Engineer: The target is a NIPSNAP domain-containing protein from Bacteroidota, and the binder is a nanobody.

Target sequence: MAFHNKETSIESPIHQLRIYQVPKENRMVFHERFRDHAHRIMKKYGFNIVSIWESNFNNKVEFVYLLEWKDKKTMENAWKNFMADQEWKDIKKESSKIHGTFVENIEDRTLMLTDYSPQKKLLKE

Starting nanobody: QVQLVESGGGLVQAGGSLRLSCAASGFTFPIESMYWYRQAPGKEREWVAAIWVDDGDTRYADSVKGRFTISRDNAKNTVYLQMNSLKPEDTAVYYCNVLAQISSYTFRSYWGQGTQVTVSA

Every structure and every outcome discussed here is computed; none of it comes from a laboratory measurement.

Counting residues straight along each chain, the first candidate carries one swap in CDR3: Ser109 to Ile. The old serine packs against the target's Glu104 and pairs with it backbone to backbone. What happens?

Analyst: It is predicted to bind far more weakly, so the starting design stays the reference. Ile109 still packs on target Glu104, but the backbone pairing is gone, and so is the neighbouring one between binder Phe107 and target Ile106. A likely reason is that the larger side chain fits poorly where the two backbones need to come close.

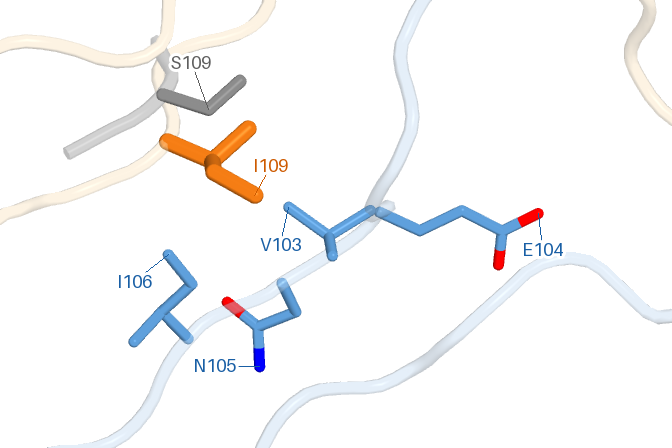
Close-up of Ser109 to Ile, with the old side chain in gray, the new one in orange and target residues Val103, Glu104, Asn105 and Ile106 in blue. Here and below, any dashes link polar atoms that lie close in one sampled model; the description keeps to bonds found in a majority of the models.

Engineer: Next is Tyr35 to Gly, in CDR1. The tyrosine packs on the target's Gly100 and Thr101. How does the candidate fare?

Analyst: Much worse: the predicted binding is far weaker, and the reference is unchanged. Gly35 makes no lasting contact with the target, and binder Phe107 also loses its packing on target Ile106. Glycine has no side chain to replace the aromatic ring, which probably accounts for much of the loss.

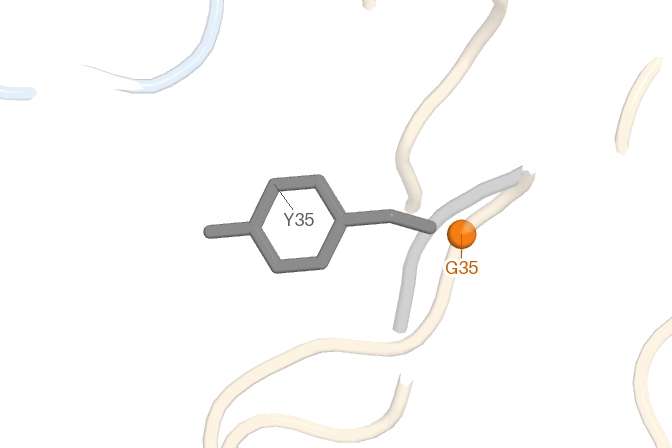
Close-up of Tyr35 to Gly, old side chain in gray, with no target residue close enough to be drawn.

Engineer: Now three swaps together: Asp54 to Thr and Arg59 to Leu in CDR2, and Phe107 to Leu in CDR3. Asp54 forms a salt bridge with target Lys93. Arg59 packs on target Lys97 despite their like charges. Phe107 packs on target Ile106 and pairs with its backbone.

Analyst: This candidate is also predicted to bind far more weakly, and the reference stands. The model finds no placement it can trust, so there are no new contacts to interpret. Losing the negative charge opposite Lys93 may contribute, but the three swaps can't be separated.

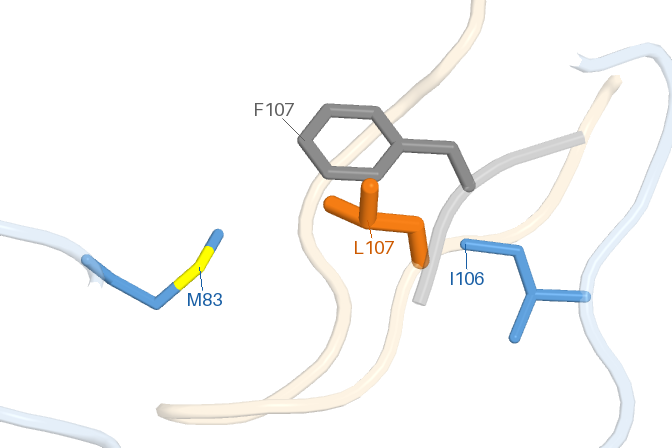
Close-up of Phe107 to Leu, old side chain in gray and new in orange, with target residues Met83 and Ile106 in blue.

Engineer: Two swaps in CDR3: Ser104 to Met and Tyr105 to Arg. Ser104 only grazes target Met83. Tyr105 packs on target Trp79 and Asp108, and its backbone hydrogen-bonds to target Arg18.

Analyst: The pair is predicted to bind more tightly and becomes the reference. Met104 packs on target Trp79 and Lys80. Arg105 keeps the backbone bond and the Trp79 packing, and adds salt bridges to target Glu76 and Asp108, though it sits near the like-charged Arg18. Extra nonpolar contact from the methionine and new charge pairing from the arginine could both help; this candidate doesn't show which matters.

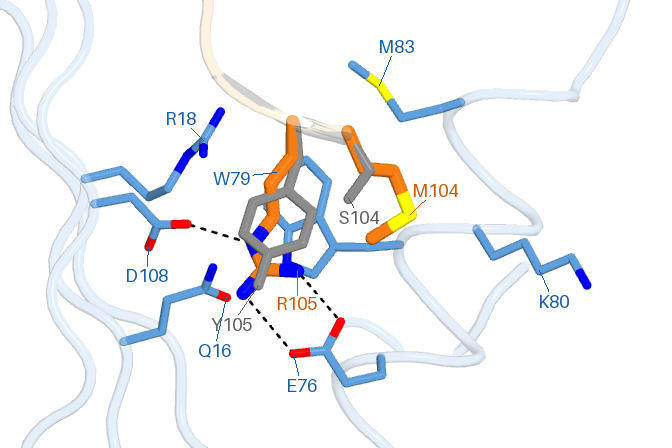
Close-up of Ser104 to Met and Tyr105 to Arg, old side chains in gray and new in orange, with target residues Gln16, Arg18, Glu76, Trp79, Lys80, Met83 and Asp108 in blue.

Engineer: From that reference, Trp52 to Glu in CDR2 is combined with Arg105 back to Tyr. Trp52 packs on target Lys93, and Arg105 has the contacts just described.

Analyst: It is predicted to bind more weakly, so both swaps are dropped. Glu52 still packs on target Lys93, but no salt bridge appears. Tyr105 keeps the backbone bond to Arg18 and packs on Trp79 and Asp108, without the arginine's salt bridges. Binder Trp47 also loses contacts with target Ile98 and His99. Giving up tryptophan's broad aromatic surface may be part of the cost, though two swaps were made at once.

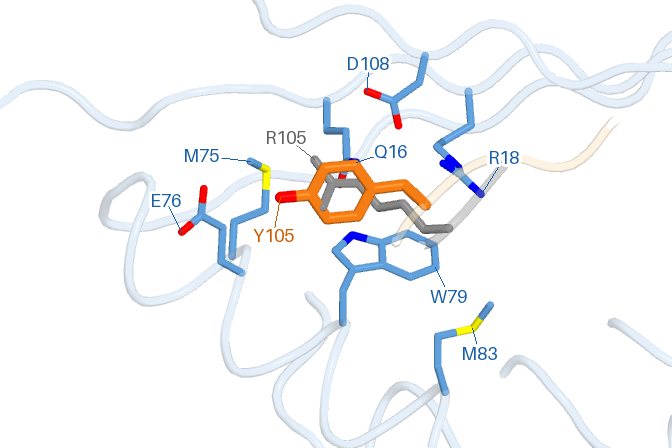
Close-up of Arg105 to Tyr, old side chain in gray and new in orange, with target residues Gln16, Arg18, Met75, Glu76, Trp79, Met83 and Asp108 in blue.

Engineer: Position 109 again, this time Ser109 to Glu. The serine still packs on target Glu104 and pairs with its backbone.

Analyst: The predicted binding is far weaker, and the reference holds. No reliable placement emerges, so Glu109 has no contacts to report. A plausible cause is repulsion, since the swap sets a negative charge beside the target's own Glu104.

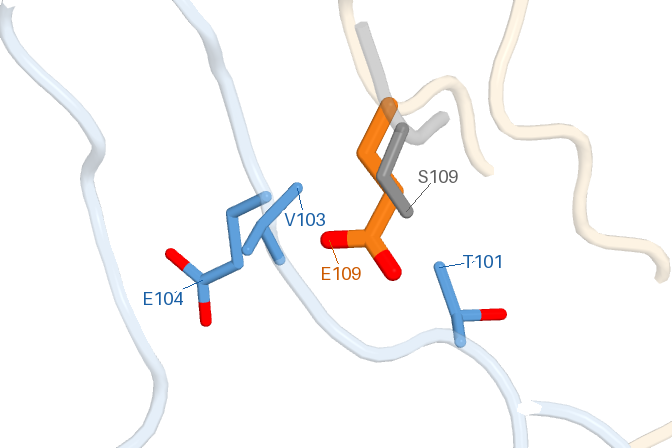
Close-up of Ser109 to Glu, old side chain in gray and new in orange, with target residues Thr101, Val103 and Glu104 in blue.

Engineer: Three swaps: Ile31 to Pro in CDR1, Arg105 to Phe and Ser109 to Ala. Ile31 has no steady target contact. Arg105 holds its salt bridges to Glu76 and Asp108, and Ser109 its pairing with Glu104.

Analyst: Predicted binding is about the same, and the reference isn't replaced. Pro31 touches nothing steadily. Phe105 loses the salt bridges but packs on target Met75, Trp79 and Asp108, while its backbone still bonds to Arg18. Ala109 keeps both the packing and the backbone pairing with Glu104. Aromatic packing at 105 may offset the lost charge pairs.

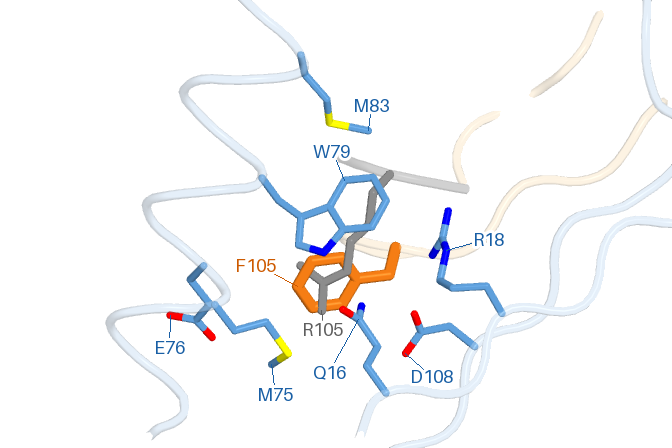
Close-up of Arg105 to Phe, old side chain in gray and new in orange, with target residues Gln16, Arg18, Met75, Glu76, Trp79, Met83 and Asp108 in blue.

Engineer: Another CDR3 trio: Asn97 to Tyr, Phe107 to Leu and Arg108 to Tyr. Asn97 lightly touches target Thr101. Phe107 packs on target Met83 and Ile106 and pairs with the Ile106 backbone. Arg108 hydrogen-bonds to target Asn105.

Analyst: This one is predicted to bind far more weakly; the reference remains. Tyr97 makes only light contact with target Thr101, Val103 and Glu104. Leu107 keeps its pairing and packing with Ile106 but loses Met83, and Tyr108 loses the bond to Asn105. Leucine's smaller, non-aromatic side chain may fill the site less well, but the blame can't be divided among the three.

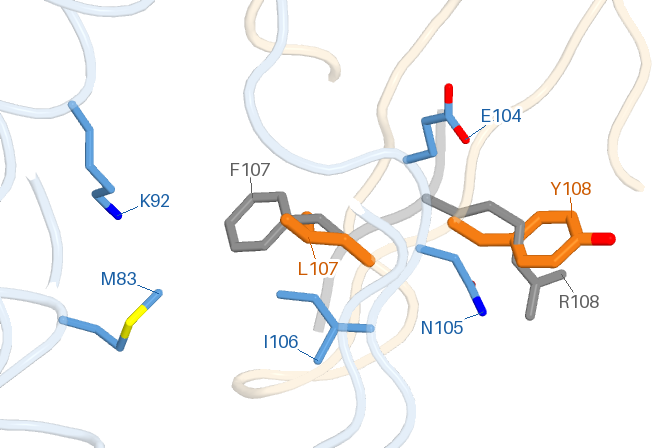
Close-up of Phe107 to Leu and Arg108 to Tyr, old side chains in gray and new in orange, with target residues Met83, Lys92, Glu104, Asn105 and Ile106 in blue.

Engineer: A single swap, Arg105 to Lys. The arginine bridges target Glu76 and Asp108 and packs on Trp79.

Analyst: The prediction barely moves, so the arginine stays in the reference. Lys105 keeps the salt bridge to target Glu76, the packing on Trp79 and the backbone bond to Arg18, but not the bridge to Asp108. Keeping the positive charge probably preserves most of what the arginine offers.

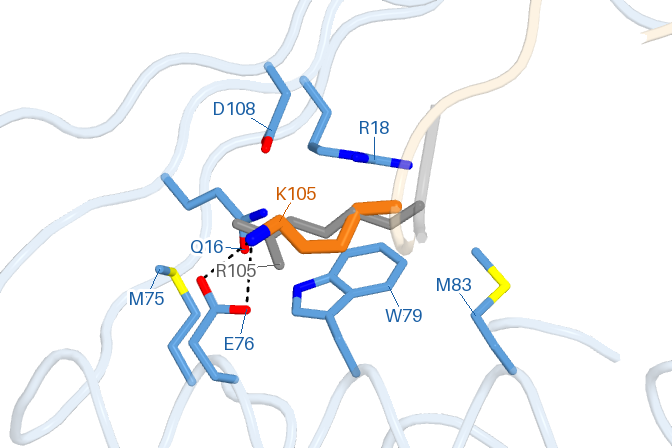
Close-up of Arg105 to Lys, old side chain in gray and new in orange, with target residues Gln16, Arg18, Met75, Glu76, Trp79, Met83 and Asp108 in blue.

Engineer: Three swaps: Arg59 to Trp, Arg105 to Tyr and Ser109 to Ala. Arg59 packs on target Lys97, Arg105 bridges Glu76 and Asp108, and Ser109 pairs with Glu104.

Analyst: Together they are predicted to bind more tightly, and all three enter the reference. Trp59 packs on target Ser96 and Lys97. Tyr105 packs on Met75, Trp79 and Asp108 and keeps its backbone bond to Arg18, while Ala109 retains the Glu104 pairing. Binder Glu32 also gains a salt bridge to target Lys92. Exchanging a positive charge beside Lys97 for a broad aromatic surface may help, but no candidate tests that swap alone.

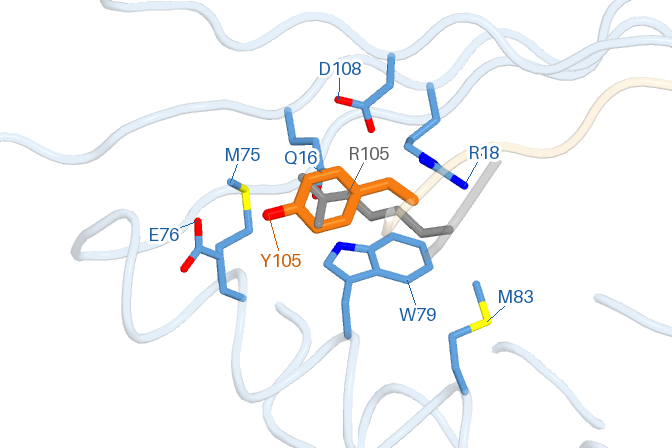
Close-up of Arg105 to Tyr, old side chain in gray and new in orange, with target residues Gln16, Arg18, Met75, Glu76, Trp79, Met83 and Asp108 in blue.

Engineer: On that reference, Trp52 to Asp alone. The tryptophan packs on target Lys93.

Analyst: It is predicted to bind more weakly, and Trp52 stays. Asp52 packs on target Lys93 and even forms a salt bridge with it, while the bridge between binder Glu32 and target Lys92 disappears. The new charge pair apparently doesn't repay the loss of aromatic surface.

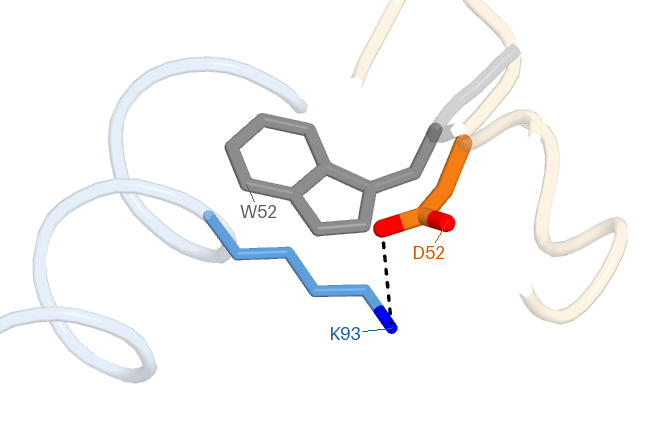
Close-up of Trp52 to Asp, old side chain in gray and new in orange, with target residue Lys93 in blue.

Engineer: Then Tyr105 to Lys. The tyrosine packs on target Met75, Trp79 and Asp108, with its backbone bonded to Arg18.

Analyst: No real change is predicted, and the reference keeps its tyrosine. Lys105 forms salt bridges with target Glu76 and Asp108, still packs on Trp79 and keeps the backbone bond, but gives up Met75. Charge pairing seems to substitute for aromatic packing here.

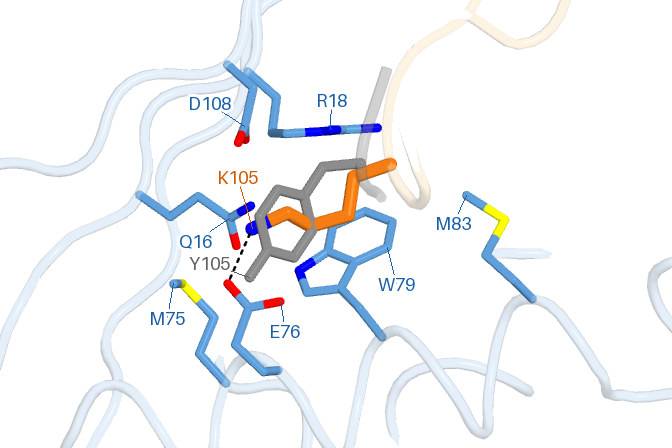
Close-up of Tyr105 to Lys, old side chain in gray and new in orange, with target residues Gln16, Arg18, Met75, Glu76, Trp79, Met83 and Asp108 in blue.

Engineer: What about Pro30 to Arg, in CDR1? The proline has no steady contact with the target.

Analyst: The candidate is predicted to bind more tightly and becomes the reference. Yet Arg30 has no steady target contact either, so the contacts leave the gain unexplained.

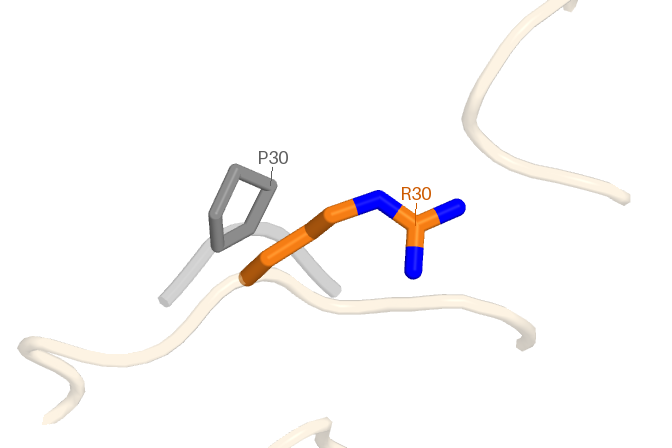
Close-up of Pro30 to Arg, old side chain in gray and new in orange, with no target residue close enough to be drawn.

Engineer: Trp52 to Asp again, now with Arg30 present. In this reference the tryptophan packs on target Lys92 and Lys93.

Analyst: Predicted binding is far weaker, and the reference is kept. Asp52 only skims target Lys93, with no salt bridge this time. Around it, Glu32 loses its bridge to Lys92, Tyr35 its side-chain bond to the backbone of Ser96, and Trp59 its packing on Ser96. As before, a small acid seems a poor replacement for the large aromatic.

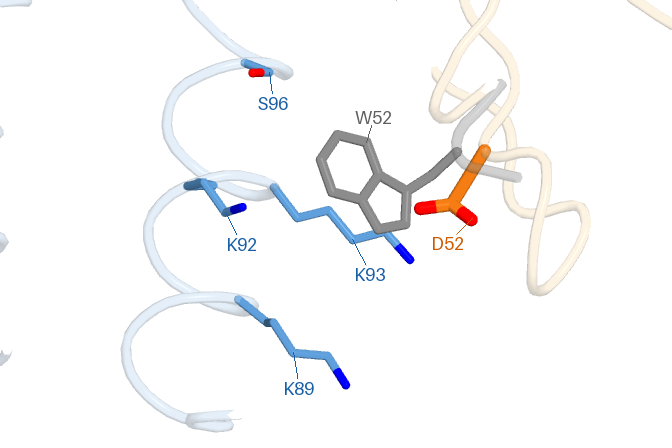
Close-up of Trp52 to Asp, old side chain in gray and new in orange, with target residues Lys89, Lys92, Lys93 and Ser96 in blue.

Engineer: Two swaps: Asp55 to Lys in CDR2 and Tyr105 to Trp. Asp55 forms a salt bridge with target Lys93; Tyr105 packs on Met75, Trp79 and Asp108.

Analyst: The pair is predicted to bind more weakly and isn't adopted. Lys55 has no steady target contact, and binder Asp57 loses its bridge to Lys97. Trp105 keeps the backbone bond and gains contacts, packing also on Arg18 and Glu76 and hydrogen-bonding to Asp108. Placing a positive charge near the target's lysines is a likely drawback, though the two swaps weren't tested apart.

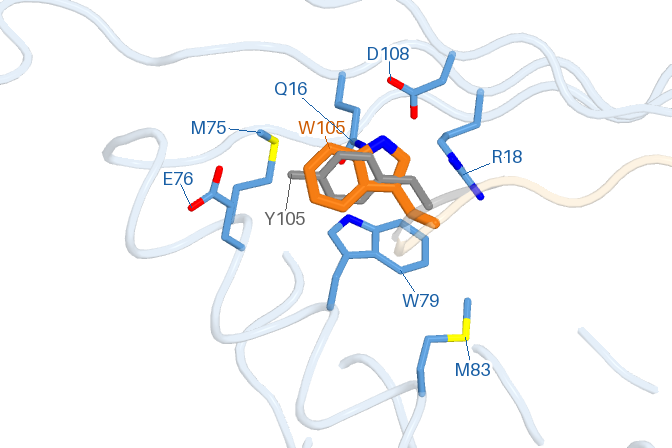
Close-up of Tyr105 to Trp, old side chain in gray and new in orange, with target residues Gln16, Arg18, Met75, Glu76, Trp79, Met83 and Asp108 in blue.

Engineer: Which design is best overall, and how does it differ from the start?

Analyst: The best is the reference that gained Arg30. It differs from the start by Pro30 to Arg, Arg59 to Trp, Ser104 to Met and Ser109 to Ala, with position 105 back to its original tyrosine. It is predicted to bind far more tightly than the start.

Best design: QVQLVESGGGLVQAGGSLRLSCAASGFTFRIESMYWYRQAPGKEREWVAAIWVDDGDTWYADSVKGRFTISRDNAKNTVYLQMNSLKPEDTAVYYCNVLAQISMYTFRAYWGQGTQVTVSA

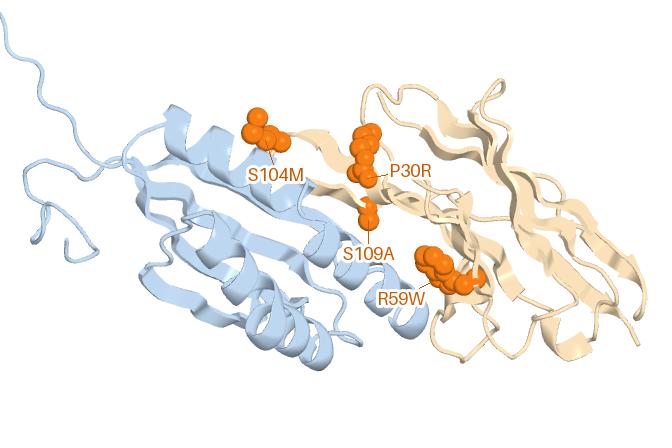
The whole final complex, with the target in pale blue, the binder in pale orange and the side chains that differ from the start as orange spheres.

Engineer: So what does this target want from a binder?

Analyst: The predictions favor large aromatics over the target's lysine-rich helix. Trp52 is the clearest case, since acids there do worse every time, even when one forms a salt bridge. Trp59 looks favorable beside Ser96 and Lys97, but it arrived with other swaps. Tyr35 is needed near Gly100, and glycine there is costly.

Acids at 54, 55 and 57 suit Lys93 and Lys97. Removing Asp54 or Asp55 coincides with weaker predictions, though never in isolation, so keeping them and avoiding added positive charge there is the cautious choice.

In CDR3, position 109 lies against the Glu104 strand and favors a small residue, serine or alanine; isoleucine and glutamate both fail in the predictions. Position 105 is permissive: tyrosine, phenylalanine, arginine and lysine can all serve, through packing on Trp79 with or without salt bridges to Glu76 and Asp108. Met104 adds nonpolar contact near Trp79, although its own share of the gain is unproven. Phe107 is best kept over Met83 and Ile106, because both candidates with leucine there do far worse, each alongside other swaps. Arg30 is favored too, for reasons the contacts don't reveal.